The target was a 5'(3')-deoxyribonucleotidase from Gammaproteobacteria.

Target sequence: MTEKKAIVYVDMDHVLCDYATGFARHKAEYPNLAFPQSVPGLYESLDPMPDAIESYMWLHEHSKLDVYVLTAPSIKNPHCYAEKRIWVENHLGMAVVQNLIISPHKHLSKGDYLIDDMPSGKGQDRFDGKLILYGSEEFPNWVSVTKYFKSQIEC

Starting nanobody, numbered sequentially along the chain: QVQLVESGGGLVQAGGSLRLSCAASGFTFHANLMGWYRQAPGKQRELVAAITGYGSTVYADFVKGRFTISRGNAKNTVYLQMNSLSVEDTAVYYCATWRFDKDYYTPEIYWGQGTQVTVSS

A model of the two together, with the target as the first chain:
Amino acid sequence: MTEKKAIVYVDMDHVLCDYATGFARHKAEYPNLAFPQSVPGLYESLDPMPDAIESYMWLHEHSKLDVYVLTAPSIKNPHCYAEKRIWVENHLGMAVVQNLIISPHKHLSKGDYLIDDMPSGKGQDRFDGKLILYGSEEFPNWVSVTKYFKSQIEC
Amino acid sequence: QVQLVESGGGLVQAGGSLRLSCAASGFTFHANLMGWYRQAPGKQRELVAAITGYGSTVYADFVKGRFTISRGNAKNTVYLQMNSLSVEDTAVYYCATWRFDKDYYTPEIYWGQGTQVTVSS
Repeated sequence: MTEKKAIVYVDMDHVLCDYATGFARHKAEYPNLAFPQSVPGLYESLDPMPDAIESYMWLHEHSKLDVYVLTAPSIKNPHCYAEKRIWVENHLGMAVVQNLIISPHKHLSKGDYLIDDMPSGKGQDRFDGKLILYGSEEFPNWVSVTKYFKSQIEC
Repeated sequence: QVQLVESGGGLVQAGGSLRLSCAASGFTFHANLMGWYRQAPGKQRELVAAITGYGSTVYADFVKGRFTISRGNAKNTVYLQMNSLSVEDTAVYYCATWRFDKDYYTPEIYWGQGTQVTVSS
């Protein structure tokens, strides 16, 4: 009997990519622009969060896990969809692009784990599996998240 | 309620150094930025430097190597070490924070009361 893989969803903004410093750089470059986050290229240019690339690829390549990127779009920025797709290719590769889900309704994706920095707002509070609240006291960083998964699947 | 308290401003001669500090309370979200803006007389506020809770930094182009932002150990405190000061650095320096936990893409910004930095030639 084949052992069932756990389904893991991973958020982008503030989990995989550093929206905060990207926003701050754009605000500095365009100080008089009311919505610097709407300048084309913002999402494509974001730096990875600390340890995010290595940690995501460890999860993605694990034989017991089936891992997807699940990210809500900024509906006020029409370039967001394409640029998030480009960011995933540039940092994580085409294999991860096939597992990219862009949706403002995260609860509609069935799975076992959701790694997200917000507890609600895009359906996180209605997700049927476990919410791993990234940036919380329990899960402050990727080191803590990978430690958690090692304890759950390697024993 | 978000509270931001600056200290460390004052008068310094050109070429000198100052260290600003800001203590914050009322928020704990990991992606919130803390940092410094400045405003010279008759000019708009402009970003100087910012740092996240996880250590990522942003500097304005005019800072390049002269200023260093850092966080205090296990504290909601940030420091701005300002070296090689010139007359053009004379301004009110404001501690600021961006709150991403209220509006994910359009964060609110909160300001301290400001601290005067005056660089004499």

All structures and effects described here came from a computational prediction of the interface, and none was measured.

## Round 1: F100Q, Y105L and T106H

The binder's CDR3 received F100Q, Y105L and T106H, and the modelled interaction became far weaker. In the starting design, which remained the template, F100 lay against target H14, Y19, A20 and F23. Y105 hydrogen-bonded to target D13 and the A72 backbone, and T106 to target Q37. The variant could not be placed reliably. Losing two aromatic rings was a plausible cause, but no single replacement could be blamed.

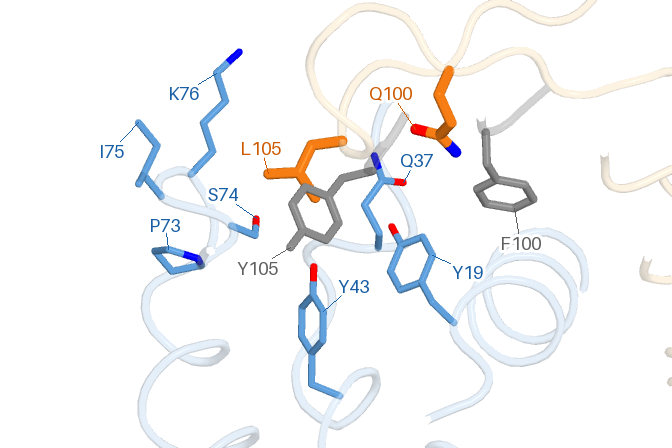
Y105L and F100Q near target Y19, Q37, Y43 and S74, with old side chains in gray, new ones in orange and target residues in blue. These views use one predicted model apiece and draw its polar contacts as dashes; the description keeps to bonds found in a majority of the models.

## Round 2: W98S, F100L and Y104R

Together, the CDR3 replacements W98S, F100L and Y104R were predicted to weaken binding greatly. W98 had covered target F23 and A24, adjoining the surface under F100, while Y104 had hydrogen-bonded to target D117 and the D13 backbone. No dependable pose emerged. Serine and leucine may have been too small to cover this largely nonpolar patch, and the arginine's effect could not be separated from theirs.

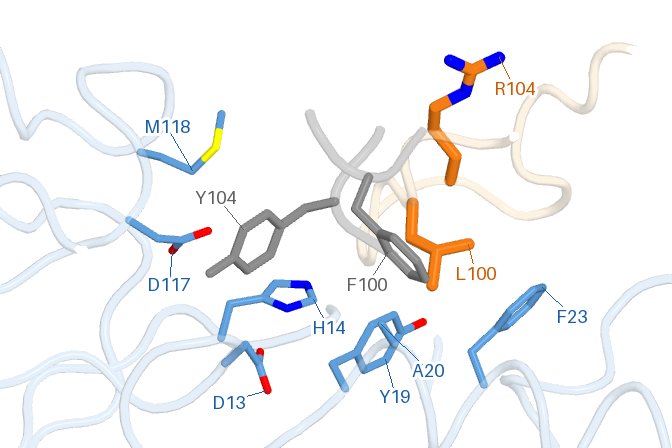
F100L and Y104R with target D13, H14, Y19, F23 and D117.

## Round 3: Y54D

With Y54D alone, in CDR2, the modelled interface deteriorated sharply. The tyrosine had hydrogen-bonded to target D18 and rested against M49 and P50. Aspartate offered little surface for those nonpolar neighbours and would have put a negative charge beside D18, which probably explained why the variant found no convincing position.

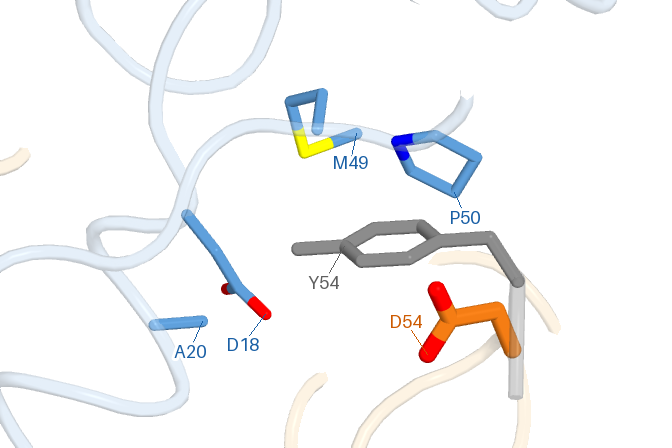
Y54D beside target D18, M49 and P50.

## Round 4: L33F, T52E and Y54R

Combining L33F in CDR1 with T52E and Y54R in CDR2 made the modelled interaction much weaker. In the template, L33 touched target A20, and T52 just reached A20 and T21. Arginine could in principle have paired with target D18, but the pose was too uncertain to tell. The larger side chains at binder positions 33 and 52 may have crowded the target helix.

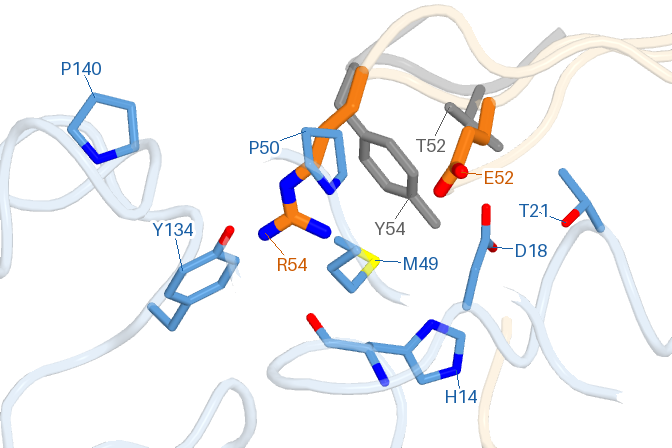
Y54R and T52E laid onto the template's pose, near target D18, T21, M49 and P50.

## Round 5: Y54N

The single replacement Y54N was predicted to weaken binding. Asparagine kept a hydrogen bond to target D18 and contact with P50, but lost the ring's packing against D18 and M49. Elsewhere, binder L33, T52 and K102 gained contacts while H30 and A31 lost some. A hydrogen bond alone seemed insufficient at position 54, and the template kept its tyrosine.

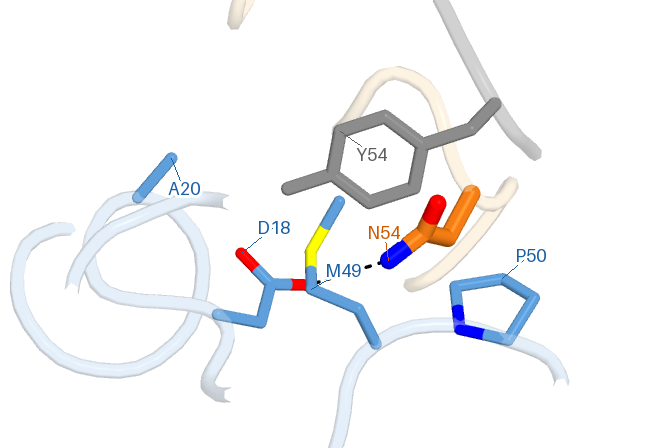
Y54N with target D18, A20, M49 and P50.

## Round 6: T52S, Y54N and Y104H

When Y54N was joined by T52S and Y104H, the modelled interaction stayed about the same. S52 only grazed target D18 and T21, and N54 touched P50 without bonding to D18. In CDR3, H104 preserved the hydrogen bonds to target D13 and D117 and added one from its backbone to H14. Since Y54N alone had been unfavorable, one or both companions probably compensated. None of the three was adopted in this round.

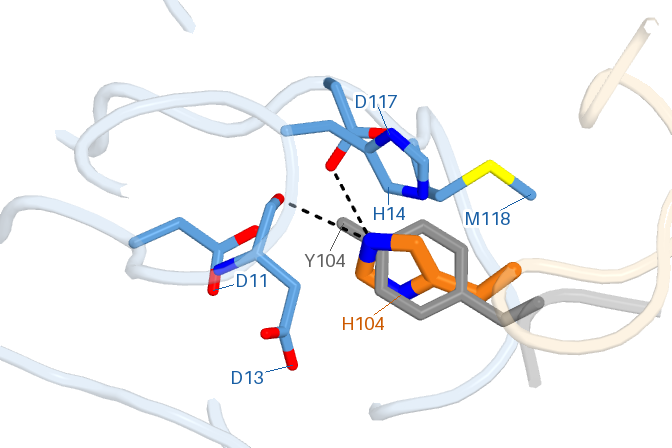
Y104H among target D13, H14, D117 and M118.

## Round 7: Y54L, Y105W and P107F

After Y54L, Y105W and P107F, the modelled interface deteriorated severely. Leucine could not reproduce the side-chain hydrogen bond to target D18. Tryptophan needed more room than Y105 had occupied near target Y19, Y43 and S74, and phenylalanine displaced a loop-stiffening proline that had leaned on target F23. Any of these could have mattered, and there was no trustworthy pose to distinguish them.

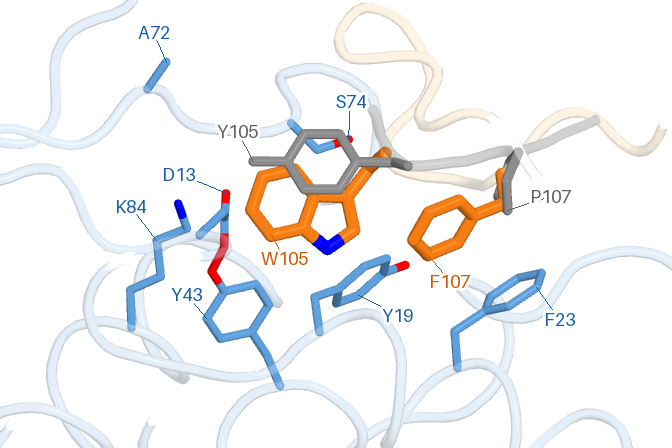
Y105W and P107F near target Y19, F23, Y43 and S74.

## Round 8: H30R

H30R, in CDR1, left predicted binding essentially unchanged. Histidine had contacted target D117, Y134 and G135, whereas arginine retained only G135 and formed no salt bridge with D117. The lost contacts apparently contributed little, and the template stayed as it was.

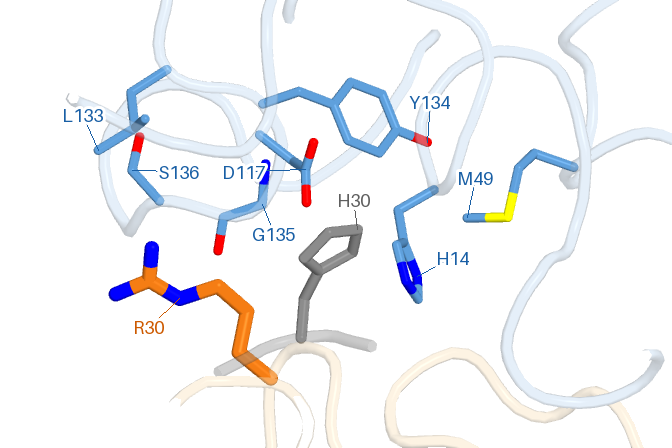
H30R beside target D117, Y134 and G135.

## Round 9: H30L

A nonpolar replacement at the same position, H30L, also made no appreciable difference to the modelled interaction. Leucine settled against target G135 and P140. In CDR3, Y104 gained a backbone hydrogen bond to target Y19, while Y105 lost its packing against Y19 and Y43 and its bond to the A72 backbone. This hinted that some of Y105's contacts were dispensable. The leucine was not kept.

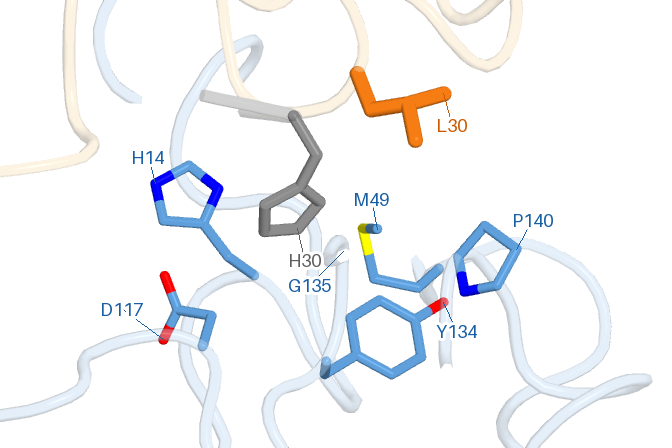
H30L with target Y134, G135 and P140.

## Round 10: Y54K, F100I and Y104F

The set Y54K, F100I and Y104F was predicted to weaken binding by a wide margin. It removed the binder rings facing target M49 and F23, along with the hydroxyl of Y104, a residue that had hydrogen-bonded to target D13 and D117. The new contacts could not be established. Whatever attraction lysine offered to target D18 was evidently too little to rescue the combination.

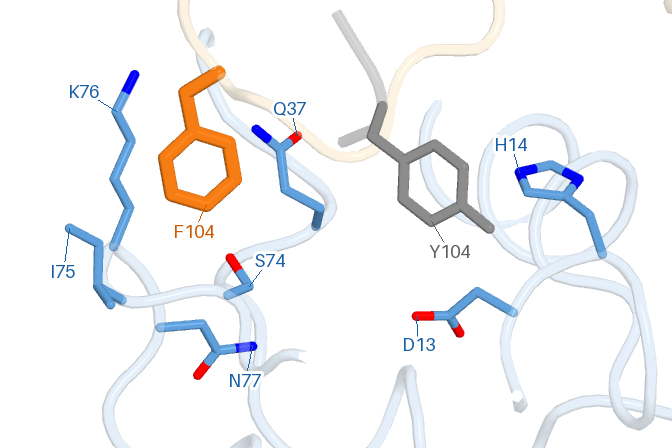
Y104F laid onto the template's pose, with target D13, H14, Q37 and S74.

## Round 11: H30Q

With H30Q, the modelled interface held roughly steady. Glutamine gave up the histidine's contacts with target D117, Y134 and G135 and merely brushed P140. Charged, nonpolar and neutral polar replacements had now all been tolerated, suggesting that this side chain carried little of the interaction. H30 remained in the template.

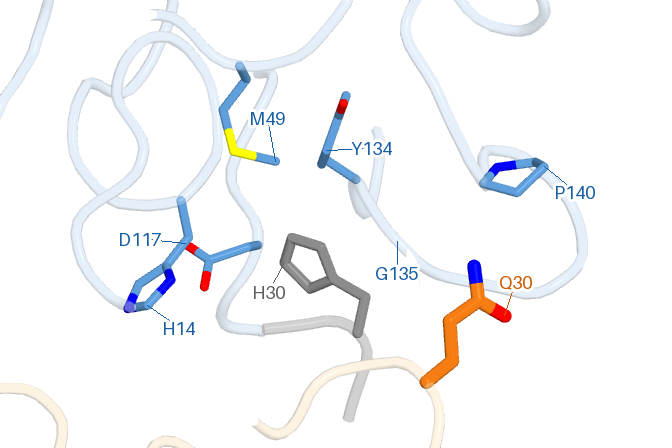
H30Q near target D117, G135 and P140.

## Round 12: L33F

On its own, L33F made the modelled interaction far weaker. The CDR1 leucine had sat against A20 on the target helix, and with phenylalanine the binder had no well-defined placement. Small alanine side chains let a partner approach a helix closely, so a rigid ring may not have fitted. This replacement could have been enough to account for round 4, although that did not clear the other two.

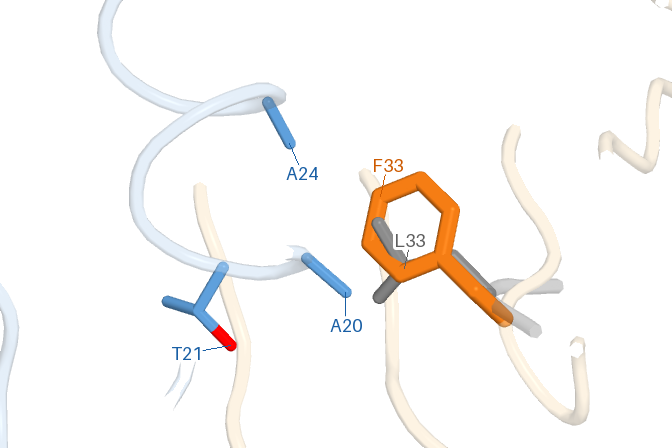
L33F facing target A20, T21 and A24.

## Round 13: F29Y, T52I and F100Y

F29Y, T52I and F100Y, one in each CDR, caused a large deterioration of the modelled interface. F29 had contacted target D117 and M118, T52 had skimmed A20 and T21, and F100 had nestled among H14, Y19, A20 and F23. An added hydroxyl can be costly if buried without a partner, and isoleucine added bulk near the helix. Without a reliable pose, both explanations remained conjecture.

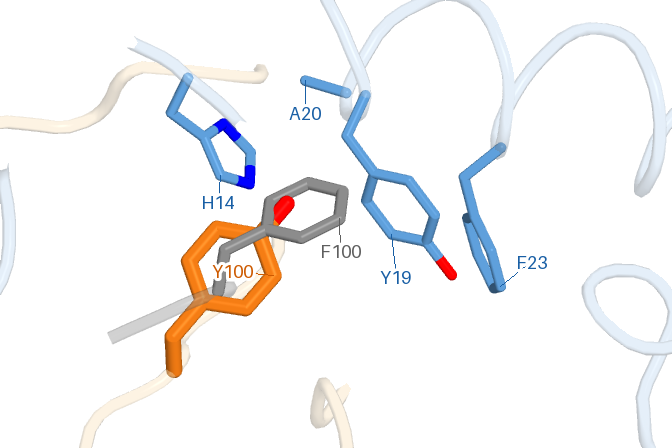
F100Y laid onto the template's pose, among target H14, Y19, A20 and F23.

## Round 14: V58N

The CDR2 replacement V58N was predicted to weaken binding drastically. Valine had fitted against T21, A24 and R25 of the target helix, whereas the variant could not be positioned with any certainty. Asparagine is similar in size but polar, so the result suggested that this site needed a nonpolar surface.

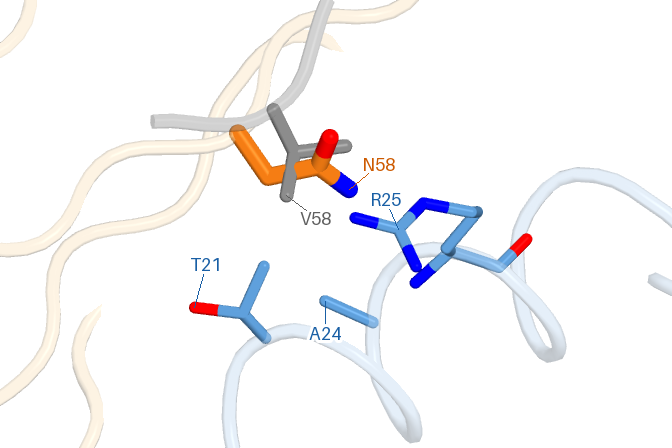
V58N against target T21, A24 and R25.

## Round 15: Y54H

With Y54H, the modelled interaction became stronger, and this variant became the template. Histidine retained both the hydrogen bond to target D18 and the packing against D18, M49 and P50. Binder L33 gained contact with target F23 and A24, and T52 with A20, while binder H30 and A31 lost contacts. A smaller polar ring may have let the binder sit better on the helix while preserving the packing that asparagine had lost and avoiding aspartate's charge.

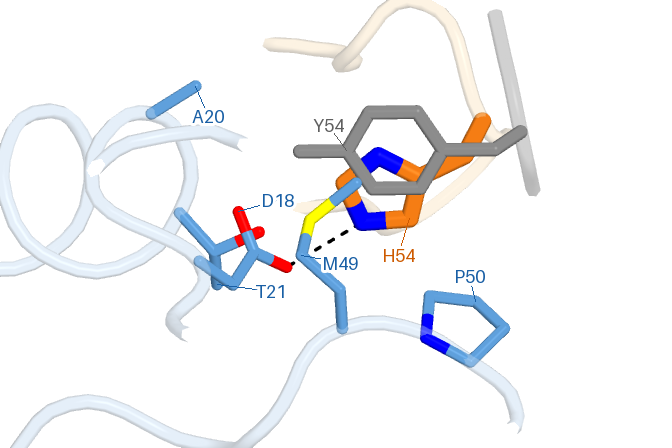
Y54H beside target D18, M49 and P50.

## Round 16: L33Y

Introducing L33Y into the new template made the modelled interface deteriorate steeply. Leucine had by now been lying against target F23 and A24, and tyrosine yielded no credible pose. Both aromatic replacements at binder position 33 had thus fared alike, consistent with a space too tight for a ring, with or without a hydroxyl.

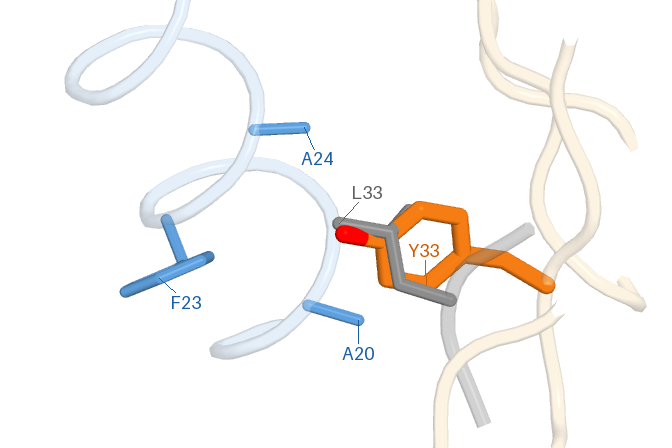
L33Y facing target A20, F23 and A24.

## Round 17: T52S, D103A and Y105D

The combination of T52S, D103A and Y105D was predicted to strengthen binding, and all three entered the template. S52 only lightly touched target D18 and T21, where threonine had pressed against A20 and T21. A103 just reached target K122, whereas D103 had made no lasting contact. D105 gave up most of the tyrosine's contacts, but kept its backbone hydrogen bond to target Q37 and its packing against S74, and gained a hydrogen bond to S74.

Elsewhere, binder L33 exchanged target F23 for A20, framework L47 gained target K27, and binder Y104 lost its packing against H14. A short polar side chain may have suited the surroundings of S74, but the contacts did not fully explain the gain, and no replacement could be credited alone.

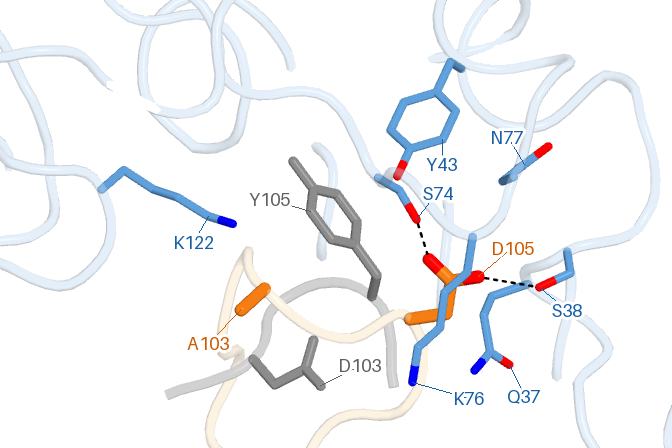
Y105D and D103A with target Q37, S74, K76 and K122.

## The resulting design

The best design carried T52S, Y54H, D103A and Y105D. Its modelled interaction was far stronger than that of the starting nanobody, and its interface was predicted with confidence.

Final sequence: QVQLVESGGGLVQAGGSLRLSCAASGFTFHANLMGWYRQAPGKQRELVAAISGHGSTVYADFVKGRFTISRGNAKNTVYLQMNSLSVEDTAVYYCATWRFDKAYDTPEIYWGQGTQVTVSS

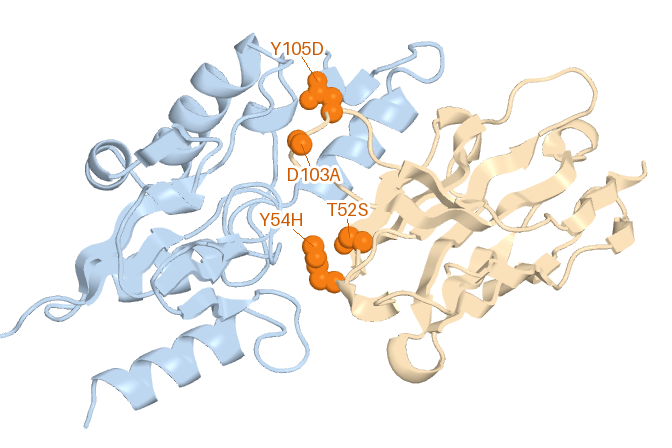
The whole final complex, with the target in pale blue, the binder in pale orange and the side chains of T52S, Y54H, D103A and Y105D as orange spheres.

## What the predictions favored

The predictions favored a closely fitted nonpolar surface over the target helix from Y19 to A28, supplied by binder L33, L47, V58, W98, F100 and P107. Single replacements supported an aliphatic side chain at position 33 and a small nonpolar one at 58. The case for keeping W98, F100 and P107 was less direct, because they changed only in combinations, and L47 was never varied. At position 54, the preference was for a ring that could hydrogen-bond to target D18 while covering M49 and P50, with histidine ahead of tyrosine.

CDR3 also supplied polar contacts. In the final model, binder D105 bonded to target Q37 and S74, and binder K102 formed salt bridges with target D11, D116 and D117, despite the nearby positive charge of target K106. This suggested a use for a positive side chain at 102, although no round tested it. Position 30 tolerated varied chemistry, and serine at 52 and alanine at 103 were accommodated in combination.

The changes to avoid, according to the predictions, were aromatic rings at binder position 33, a polar amide at 58, aspartate or, less severely, asparagine alone at 54, and the removal of several CDR3 aromatic rings at once.